User: What is the starting design, and how does it sit on its target, ribosomal protein L6 from Ochrophyta?

Target: MSKIGKKPIKIVTNTKIEVDQNCNQIKIEGKHGSLSKTFLKIVSFKIESNELIVSLNESTKFGRSYYGLVRNLIQNMVTGVSTQFSKSLIAEGVGYKFQVDNGFLILNIGFTHPIKLEIPKELAVKLVSSTKILITGISKEYVGLYASKIRAFRPPEPYKGKGIMYENEIIRRKAGKTGR

Starting binder: DREAYEKAFEKARKAVAEEAEYLKSMSDEEIEELLEQAEEVVIANPDPDNLFILKAIAYLELLQEIKEERNQ

Here is the predicted structure of the unmutated complex.
Amino acid sequence: MSKIGKKPIKIVTNTKIEVDQNCNQIKIEGKHGSLSKTFLKIVSFKIESNELIVSLNESTKFGRSYYGLVRNLIQNMVTGVSTQFSKSLIAEGVGYKFQVDNGFLILNIGFTHPIKLEIPKELAVKLVSSTKILITGISKEYVGLYASKIRAFRPPEPYKGKGIMYENEIIRRKAGKTGR
Amino acid sequence: DREAYEKAFEKARKAVAEEAEYLKSMSDEEIEELLEQAEEVVIANPDPDNLFILKAIAYLELLQEIKEERNQ
């Protein structure tokens, strides 16, 4: 069985992509900065006319799954350096609020003391209101990780809707567990 | 629909389980890199009804089991 190439991944033309074949590393530079990532040699890369060509070196089920994962990660890198990603969090509950103070995010979410979190230098946090923040950065993954870390302190309750939630998160009110 | 979601996730688990011996043959470094990449995909895409994301979650589960077994 020969190696089967996939359709090229179209990349935003205002980005610069560098391939390091030795360590299978991709570096993507754009308007808002640069990102780099190393991938398993199950895939290989080359650049043609501002298109990144990703080739699958294995004809296995895992290889095909990994190709999809790589494609997703690279697409996020291209978009992130070009336009950035953002995610909004909303705090719902009596007395729940966000504060941003000199590189720190402060959560008042029902604990005895406020939670104080350092804001990574790769991210920006904007206080949209006392109950809403906007997290912005070039790495979708870093934005997502920080947002999920904040949400995890008080995930939304299914019955009262109290907690920290993503702006577009649907809080389903359950009928309860199976019962009579 | 919850039933459709559970069926999709079970399909993802079965597909990943078929690759268990392949994954167990990977080096510690390859396991760690794959874990990091799968976590990044899941965190970046919180929509659980996407089969690709469900497969990433299933890989996280199996890879974490393999890592724990190697540390014993």
């Amino acid at each position: 069985m020969s190696k089967i190439g996939k359709k090229p991944i179209k990349i935003v033309t205002n980005t610069k992509i560098e391939v390091d074949q030795n360590c299978n590393q991709i570096k993507i530079e754009g308007k808002h900065g640069s990102l780099s990532k190393t991938f398993l040699k199950i895939v290989s890369f080359k650049i043609e006319s501002n298109e990144l060509i990703v080739s699958l070196n294995e004809s296995t089920k895992f290889g095909r799954s990994y190709y999809g994962l790589v494609r997703n990660l690279i697409q996020n890198m291209v978009t992130g350096v070009s336009t950035q990603f953002s995610k909004s969090l909303i705090a719902e509950g009596v007395g729940y609020k966000f504060q941003v103070d000199n590189g720190f995010l402060i959560l008042n979410i029902g604990f005895t003391h406020p939670i104080k979190l350092e804001i990574p230098k790769e991210l920006a946090v904007k206080l949209v209101s006392s109950t809403k923040i906007l997290i912005t950065g070039i790495s979708k993954e870093y934005v997502g990780l920080y947002a999920s870390k904040i949400r995890a302190f008080r995930p939304p309750e299914p019955y009262k809707g109290k907690g920290i939630m993503y702006e577009n998160e649907i809080i389903r009110r359950k009928a309860g567990k199976t019962g009579r | 629909d919850r039933e459709a979601y559970e069926k999709a996730f079970e399909k993802a688990r079965k597909a990943v389980a078929e690759e268990a011996e392949y994954l167990k043959s990977m080096s510690d470094e390859e396991i760690e890199e794959l874990l990091e990449q799968a976590e990044e995909v899941v965190i970046a895409n919180p929509d659980p009804d996407n089969l690709f994301i469900l497969k990433a979650i299933a890989y996280l589960e199996l890879l974490q089991e393999i890592k724990e077994e190697r540390n014993q």

Expert: It is a 72-residue minibinder that touches the target with three helices. All structures and binding outcomes here are predictions from computer models, not measurements.

Binder residues Glu19, Tyr22, Leu23, Met26, Leu34 and Tyr59 gather around the target's Phe62, while Glu18 forms a salt bridge with the target's Lys61. The binder's second helix runs from the target's Leu40, past Tyr66 and Leu73, to Lys140, Glu141 and Leu145, with Gln37 hydrogen-bonding to the target's Tyr66 and Thr38 backbone. Phe52, in the third helix, lies against the target's Gly68, Leu69 and Asn72.

User: Each step is compared with the parent, the best design so far. What does Phe52→Asn do in the binder's third helix?

Expert: It ranks worse. The ring covers the target's Gly68, Leu69 and Asn72, and with Asn the binder has no reliably predicted placement. Glycine leaves a flat opening on a helix that suits an aromatic ring, and a small polar amide probably cannot fill it.

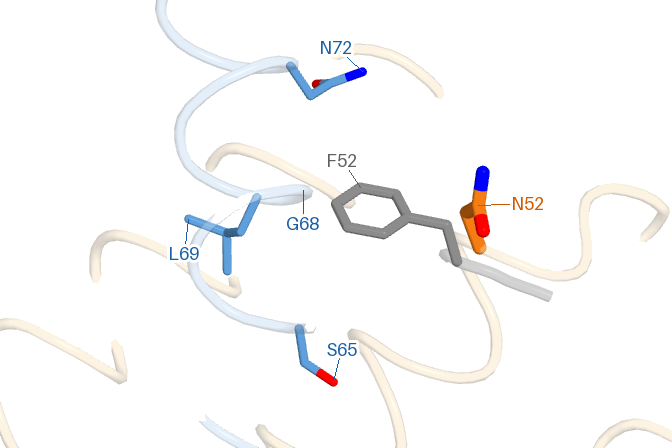
Phe52→Asn laid onto the parent's pose near target Gly68, Leu69 and Asn72, with the old side chain gray, the new one orange and target residues blue. The close-ups each come from a single predicted structure, whose polar contacts are dashed; a bond that most other predictions lack is treated as absent in the text.

User: What about Met26→Leu, in the loop after the binder's first helix?

Expert: This also ranks worse. Met26 rests against the target's Phe62, whereas the Leu variant's docking is uncertain. Both residues are hydrophobic, so shape may be the issue: Leu is shorter, branched and less adaptable.

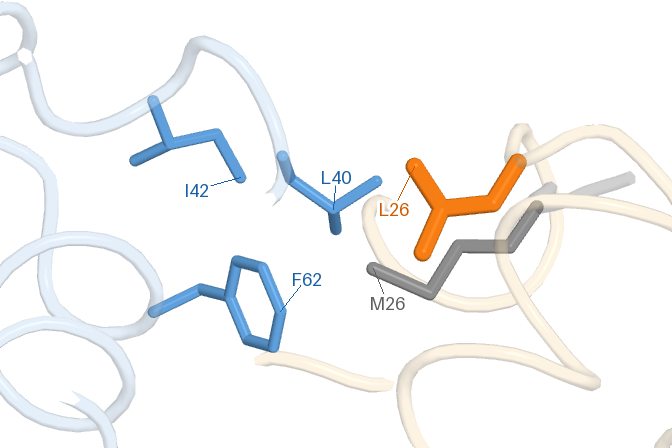
Met26→Leu beside target Leu40, Ile42 and Phe62.

User: And Ala44→Ser, at the end of the binder's second helix?

Expert: The variant ranks worse. Ala44 nestles against the target's Lys140 and Glu141, and its backbone hydrogen-bonds to Lys140. With Ser, no dependable binding arrangement emerges. A hydroxyl may be awkward to bury there, and Ser favors helices less than Ala does.

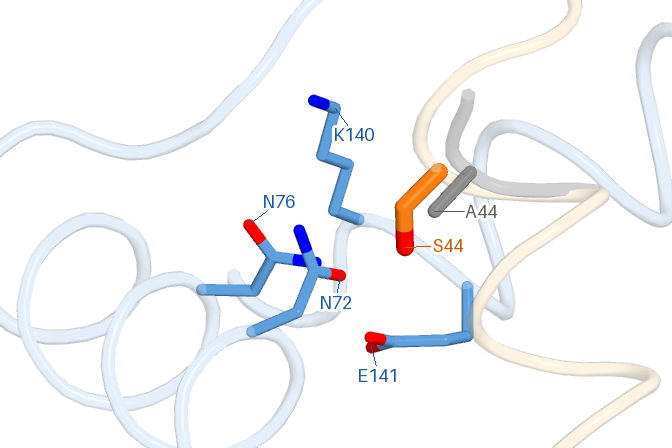
Ala44→Ser laid onto the parent's pose near target Lys140 and Glu141.

User: How does Glu33→Asn fare, earlier in that helix?

Expert: Worse than the parent. Glu33 touches the target's Leu40, presumably through the carbon stem of its side chain, and the Asn variant cannot be placed with confidence. Asn offers a leucine less nonpolar surface and is a poor helix former.

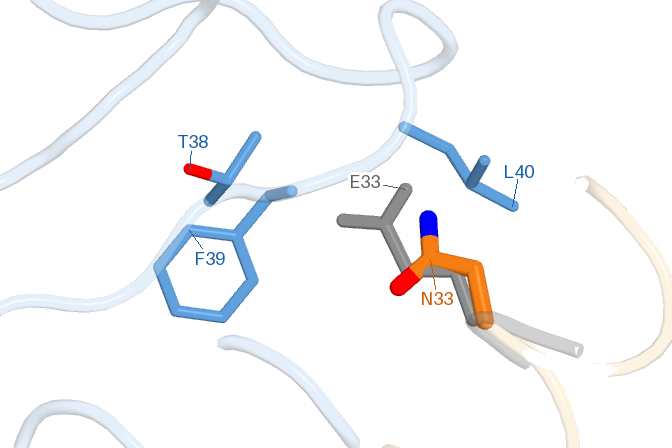
Glu33→Asn laid onto the parent's pose near target Thr38, Phe39 and Leu40.

User: What if the binder takes Glu40→Ala and Phe52→Asn together?

Expert: The pair ranks worse, and its position on the target is unresolved. Ala cannot make Glu40's salt bridge with the target's Lys37 and has less reach toward Leu73 and Glu141. But Phe52→Asn already does harm alone, so this says little about Ala40.

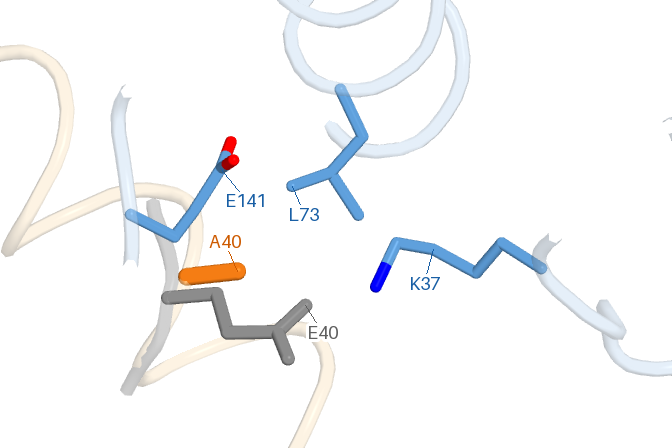
Glu40→Ala laid onto the parent's pose near target Lys37, Leu73 and Glu141.

User: And Glu19→His in the first helix with Ile43→Tyr in the second?

Expert: Together they rank worse. In the parent, Glu19 lies along the target's Lys61 and Phe62 and hydrogen-bonds to the Phe62 backbone, while Ile43 touches the target's Leu145. The variant's docking is doubtful. Either new ring might fit badly, and this step cannot separate them.

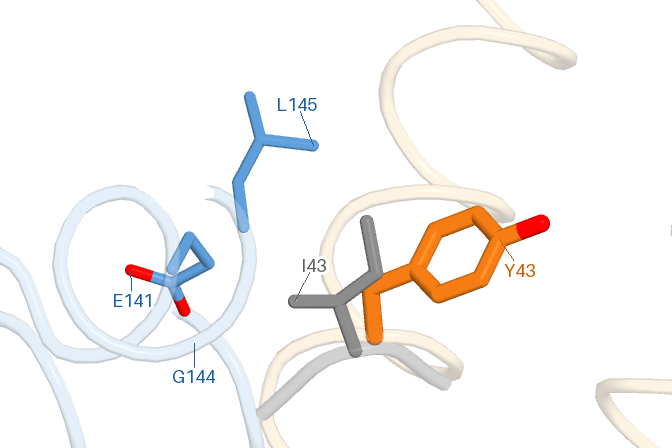
Ile43→Tyr laid onto the parent's pose near target Glu141, Gly144 and Leu145.

User: What comes of Pro46→Tyr, in the loop after the binder's second helix?

Expert: It ranks about the same, so the parent stays. Neither Pro nor Tyr makes a consistent contact with the target here, which may be why so different a side chain matters so little.

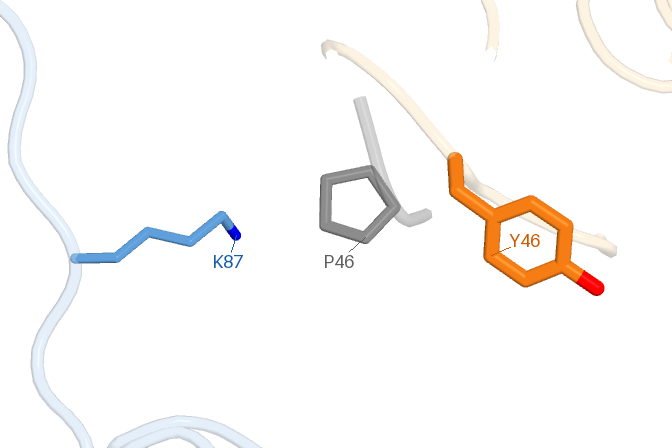
Pro46→Tyr with target Lys87.

User: What does Ile43→Ala do to the binder?

Expert: It ranks worse. Ile reaches the target's Leu145, while the Ala variant has no trustworthy placement. A lone methyl group is probably too short to maintain that contact.

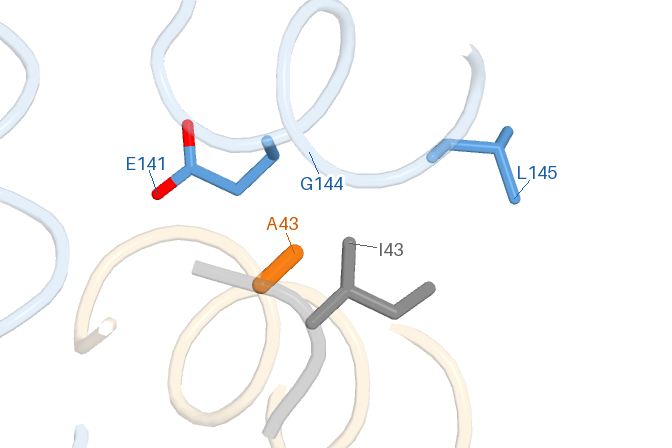
Ile43→Ala laid onto the parent's pose near target Glu141, Gly144 and Leu145.

User: And Glu40→Ser in the binder?

Expert: The ranking is essentially unchanged, and Glu is retained. Ser still touches the target's Glu141 but gives up the Lys37 salt bridge and the Leu73 contact. The binder's Asn45 also loses its hydrogen bond to the target's Asn72. The salt bridge appears dispensable, perhaps because removing a negative charge near Glu141 offsets its loss.

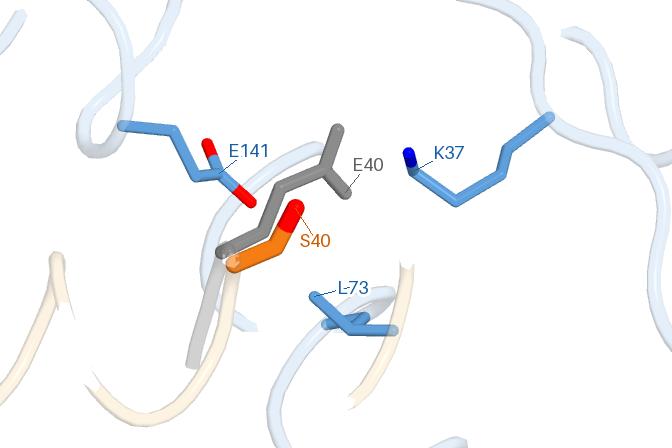
Glu40→Ser near target Lys37, Leu73 and Glu141.

User: How about Glu19→Arg in the binder's first helix?

Expert: That substitution ranks worse, leaving the binding arrangement uncertain. Glu fits against the target's Lys61 and Phe62 and can accept a backbone hydrogen bond. Arg cannot serve as that acceptor and brings positive charge near a lysine. His at this position would also remove the carboxylate, though it appears only in a pair.

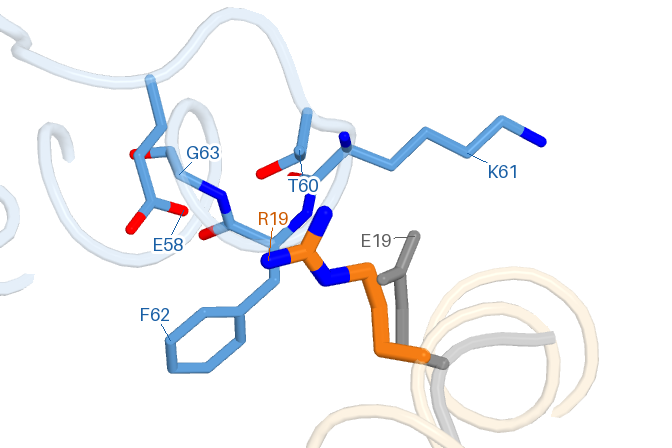
Glu19→Arg laid onto the parent's pose near target Thr60, Lys61 and Phe62.

User: What happens with Glu30→Met and Glu33→Ile, both in the binder's second helix?

Expert: This design ranks far better and becomes the parent. Both positions touch the target's Leu40 before and after, but hydrophobic side chains now replace charged ones, which probably buries the leucine more favorably. Neither substitution can take the credit alone. Elsewhere, the binder's Gln37 gains contact with the target's Phe39 and loses its packing against Tyr66, and Asn45 loses its hydrogen bond to the target's Asn72.

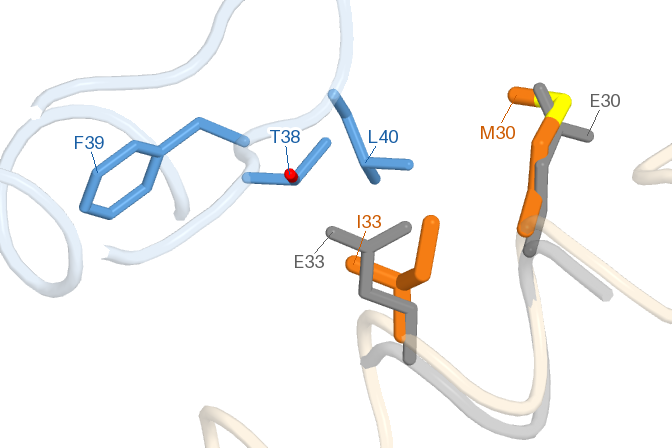
Glu30→Met and Glu33→Ile near target Thr38, Phe39 and Leu40.

User: From that parent, what does Ile33→Asn do?

Expert: It ranks worse, so Ile stays. Asn trades the contact with the target's Leu40 for a hydrogen bond to the Thr38 backbone, and the binder's Gln37 settles against the target's Tyr66 again. The new bond apparently does not repay the lost hydrophobic cover. Asn thus falls behind both Glu and Ile here.

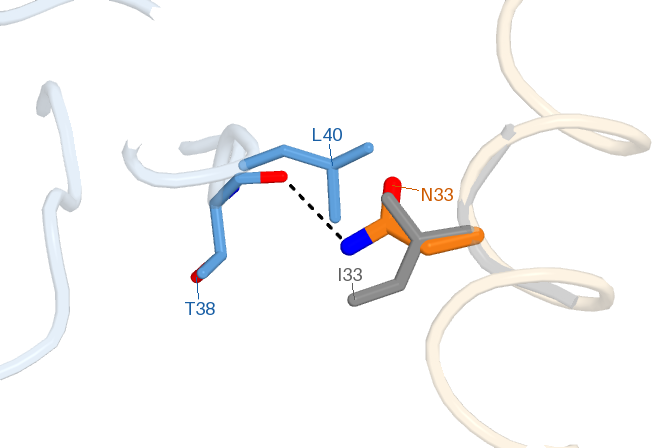
Ile33→Asn near target Thr38 and Leu40.

User: And Tyr22→His, in the binder's first helix?

Expert: His ranks worse. It still touches the target's Phe62 but lacks Tyr's hydrogen bond to the target's Glu58. Tyr seems to suit the spot because its ring meets one residue while its hydroxyl reaches the other.

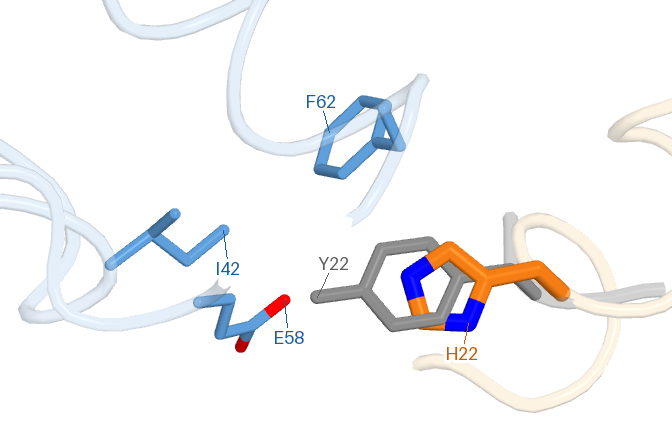
Tyr22→His near target Ile42, Glu58 and Phe62.

User: What about Ala15→Ile, earlier in the same helix?

Expert: It ranks better and is carried forward. Neither residue has a persistent contact with the target, so the contacts do not explain the gain. Ile might improve packing within the binder, but that is a guess.

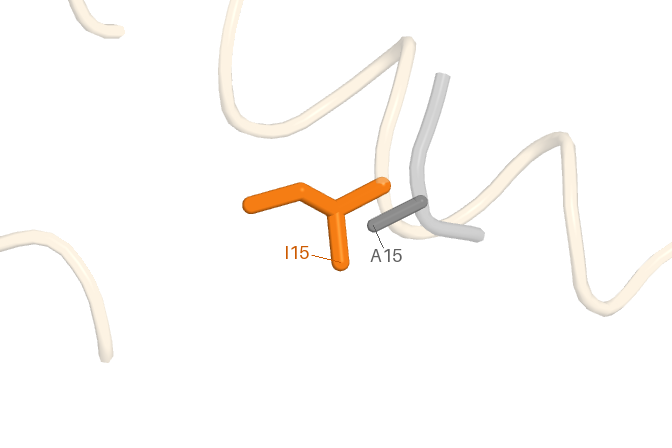
Ala15→Ile, with no target residue close enough to be drawn.

User: How does Tyr59→Met fare in the binder's third helix?

Expert: The Met variant ranks better and takes over as parent. In the outgoing parent, Tyr touches the target's Phe62 and Ser65 and hydrogen-bonds to Ser65. Met keeps Phe62 and reaches the target's Leu69 instead, while the binder's Lys55 also loses its hydrogen bond to Ser65. A flexible nonpolar chain may suit this hydrophobic patch well enough to outweigh those bonds.

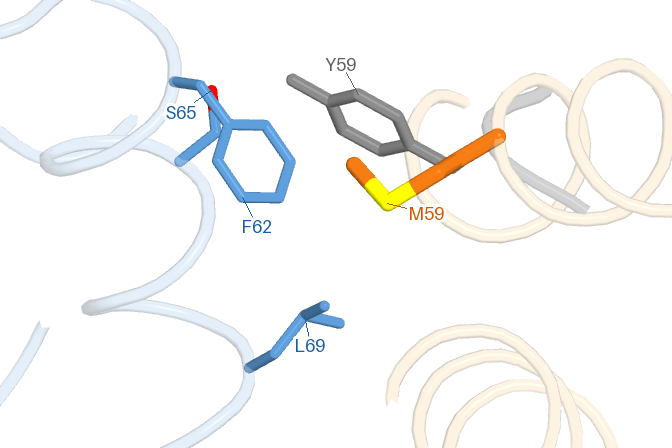
Tyr59→Met near target Phe62, Ser65 and Leu69.

User: And Lys55→Ile, one turn away?

Expert: This one ranks worse, and Lys remains. Lys only grazes the target's Ser65, whereas Ile sits against it, and the binder's Asn45 regains its bond to the target's Asn72. However, the binder's Glu18 loses its salt bridge with Lys61, and Phe52 loses contact with the target's Leu69 and Asn72. The branched side chain may shift the binder at the expense of more useful contacts.

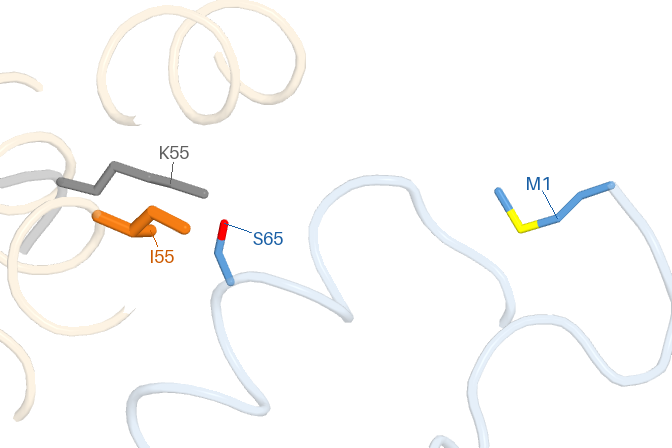
Lys55→Ile near target Met1 and Ser65.

User: What does Ile43→Asn do in the binder's second helix?

Expert: It ranks better and is kept. In this parent, Ile touches the target's Glu141 and Leu145. Asn preserves both contacts and adds a hydrogen bond to Glu141, plus a backbone-to-backbone bond with Leu145. The binder's Asn45 now hydrogen-bonds to the target's Lys140, and Pro46 meets the target's Lys87 and Gly144, although Met59 loses touch with Leu69. Asn plausibly supplies the reach that Ala lacks along with a polar partner for the glutamate.

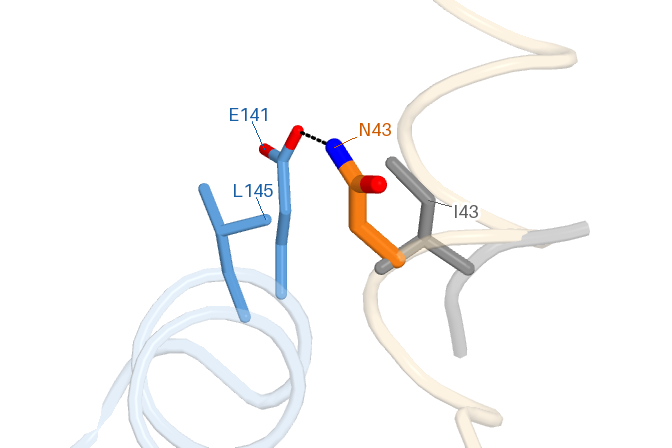
Ile43→Asn near target Glu141 and Leu145.

User: Which design is best overall?

Expert: The one carrying Ala15→Ile, Glu30→Met, Glu33→Ile, Ile43→Asn and Tyr59→Met. It ranks far better than the start, and its interface is predicted with confidence.

Final binder: DREAYEKAFEKARKIVAEEAEYLKSMSDEMIEILLEQAEEVVNANPDPDNLFILKAIAMLELLQEIKEERNQ

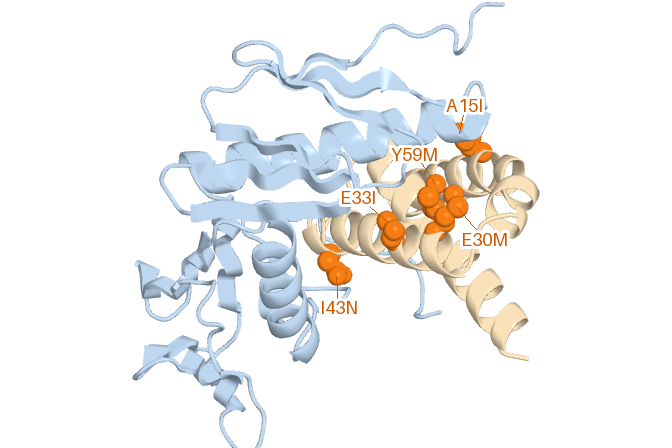
The final complex, with the target pale blue, the binder pale orange and side chains that differ from the start as orange spheres.

User: So what does this target want from a binder?

Expert: The predictions favor hydrophobic cover for the target's Leu40 and Phe62. Binder Met30 and Ile33, a large gain as a pair, join Leu34 around Leu40. Around Phe62, flexible Met is preferred at binder positions 26 and 59, with Tyr at 22, where it also bonds to the target's Glu58. Binder position 52 favors Phe over Asn against the target's Gly68, Leu69 and Asn72.

Polar groups are favored at particular spots: binder Glu19 beside the target's Lys61, and Asn43 beside the target's Glu141, followed by a small Ala44. Binder Glu18 and Gln37 keep their polar contacts in the final design, but no substitution tests them. Ile15 helps without an evident contact, and position 40 tolerates Ser in the starting design.

The predictions argue against Arg at binder position 19, His at 22, Leu at 26, Asn at 33 or 52, Ala at 43, Ser at 44 and Ile at 55. They also caution against gaining a hydrogen bond or a local contact at the cost of established hydrophobic packing.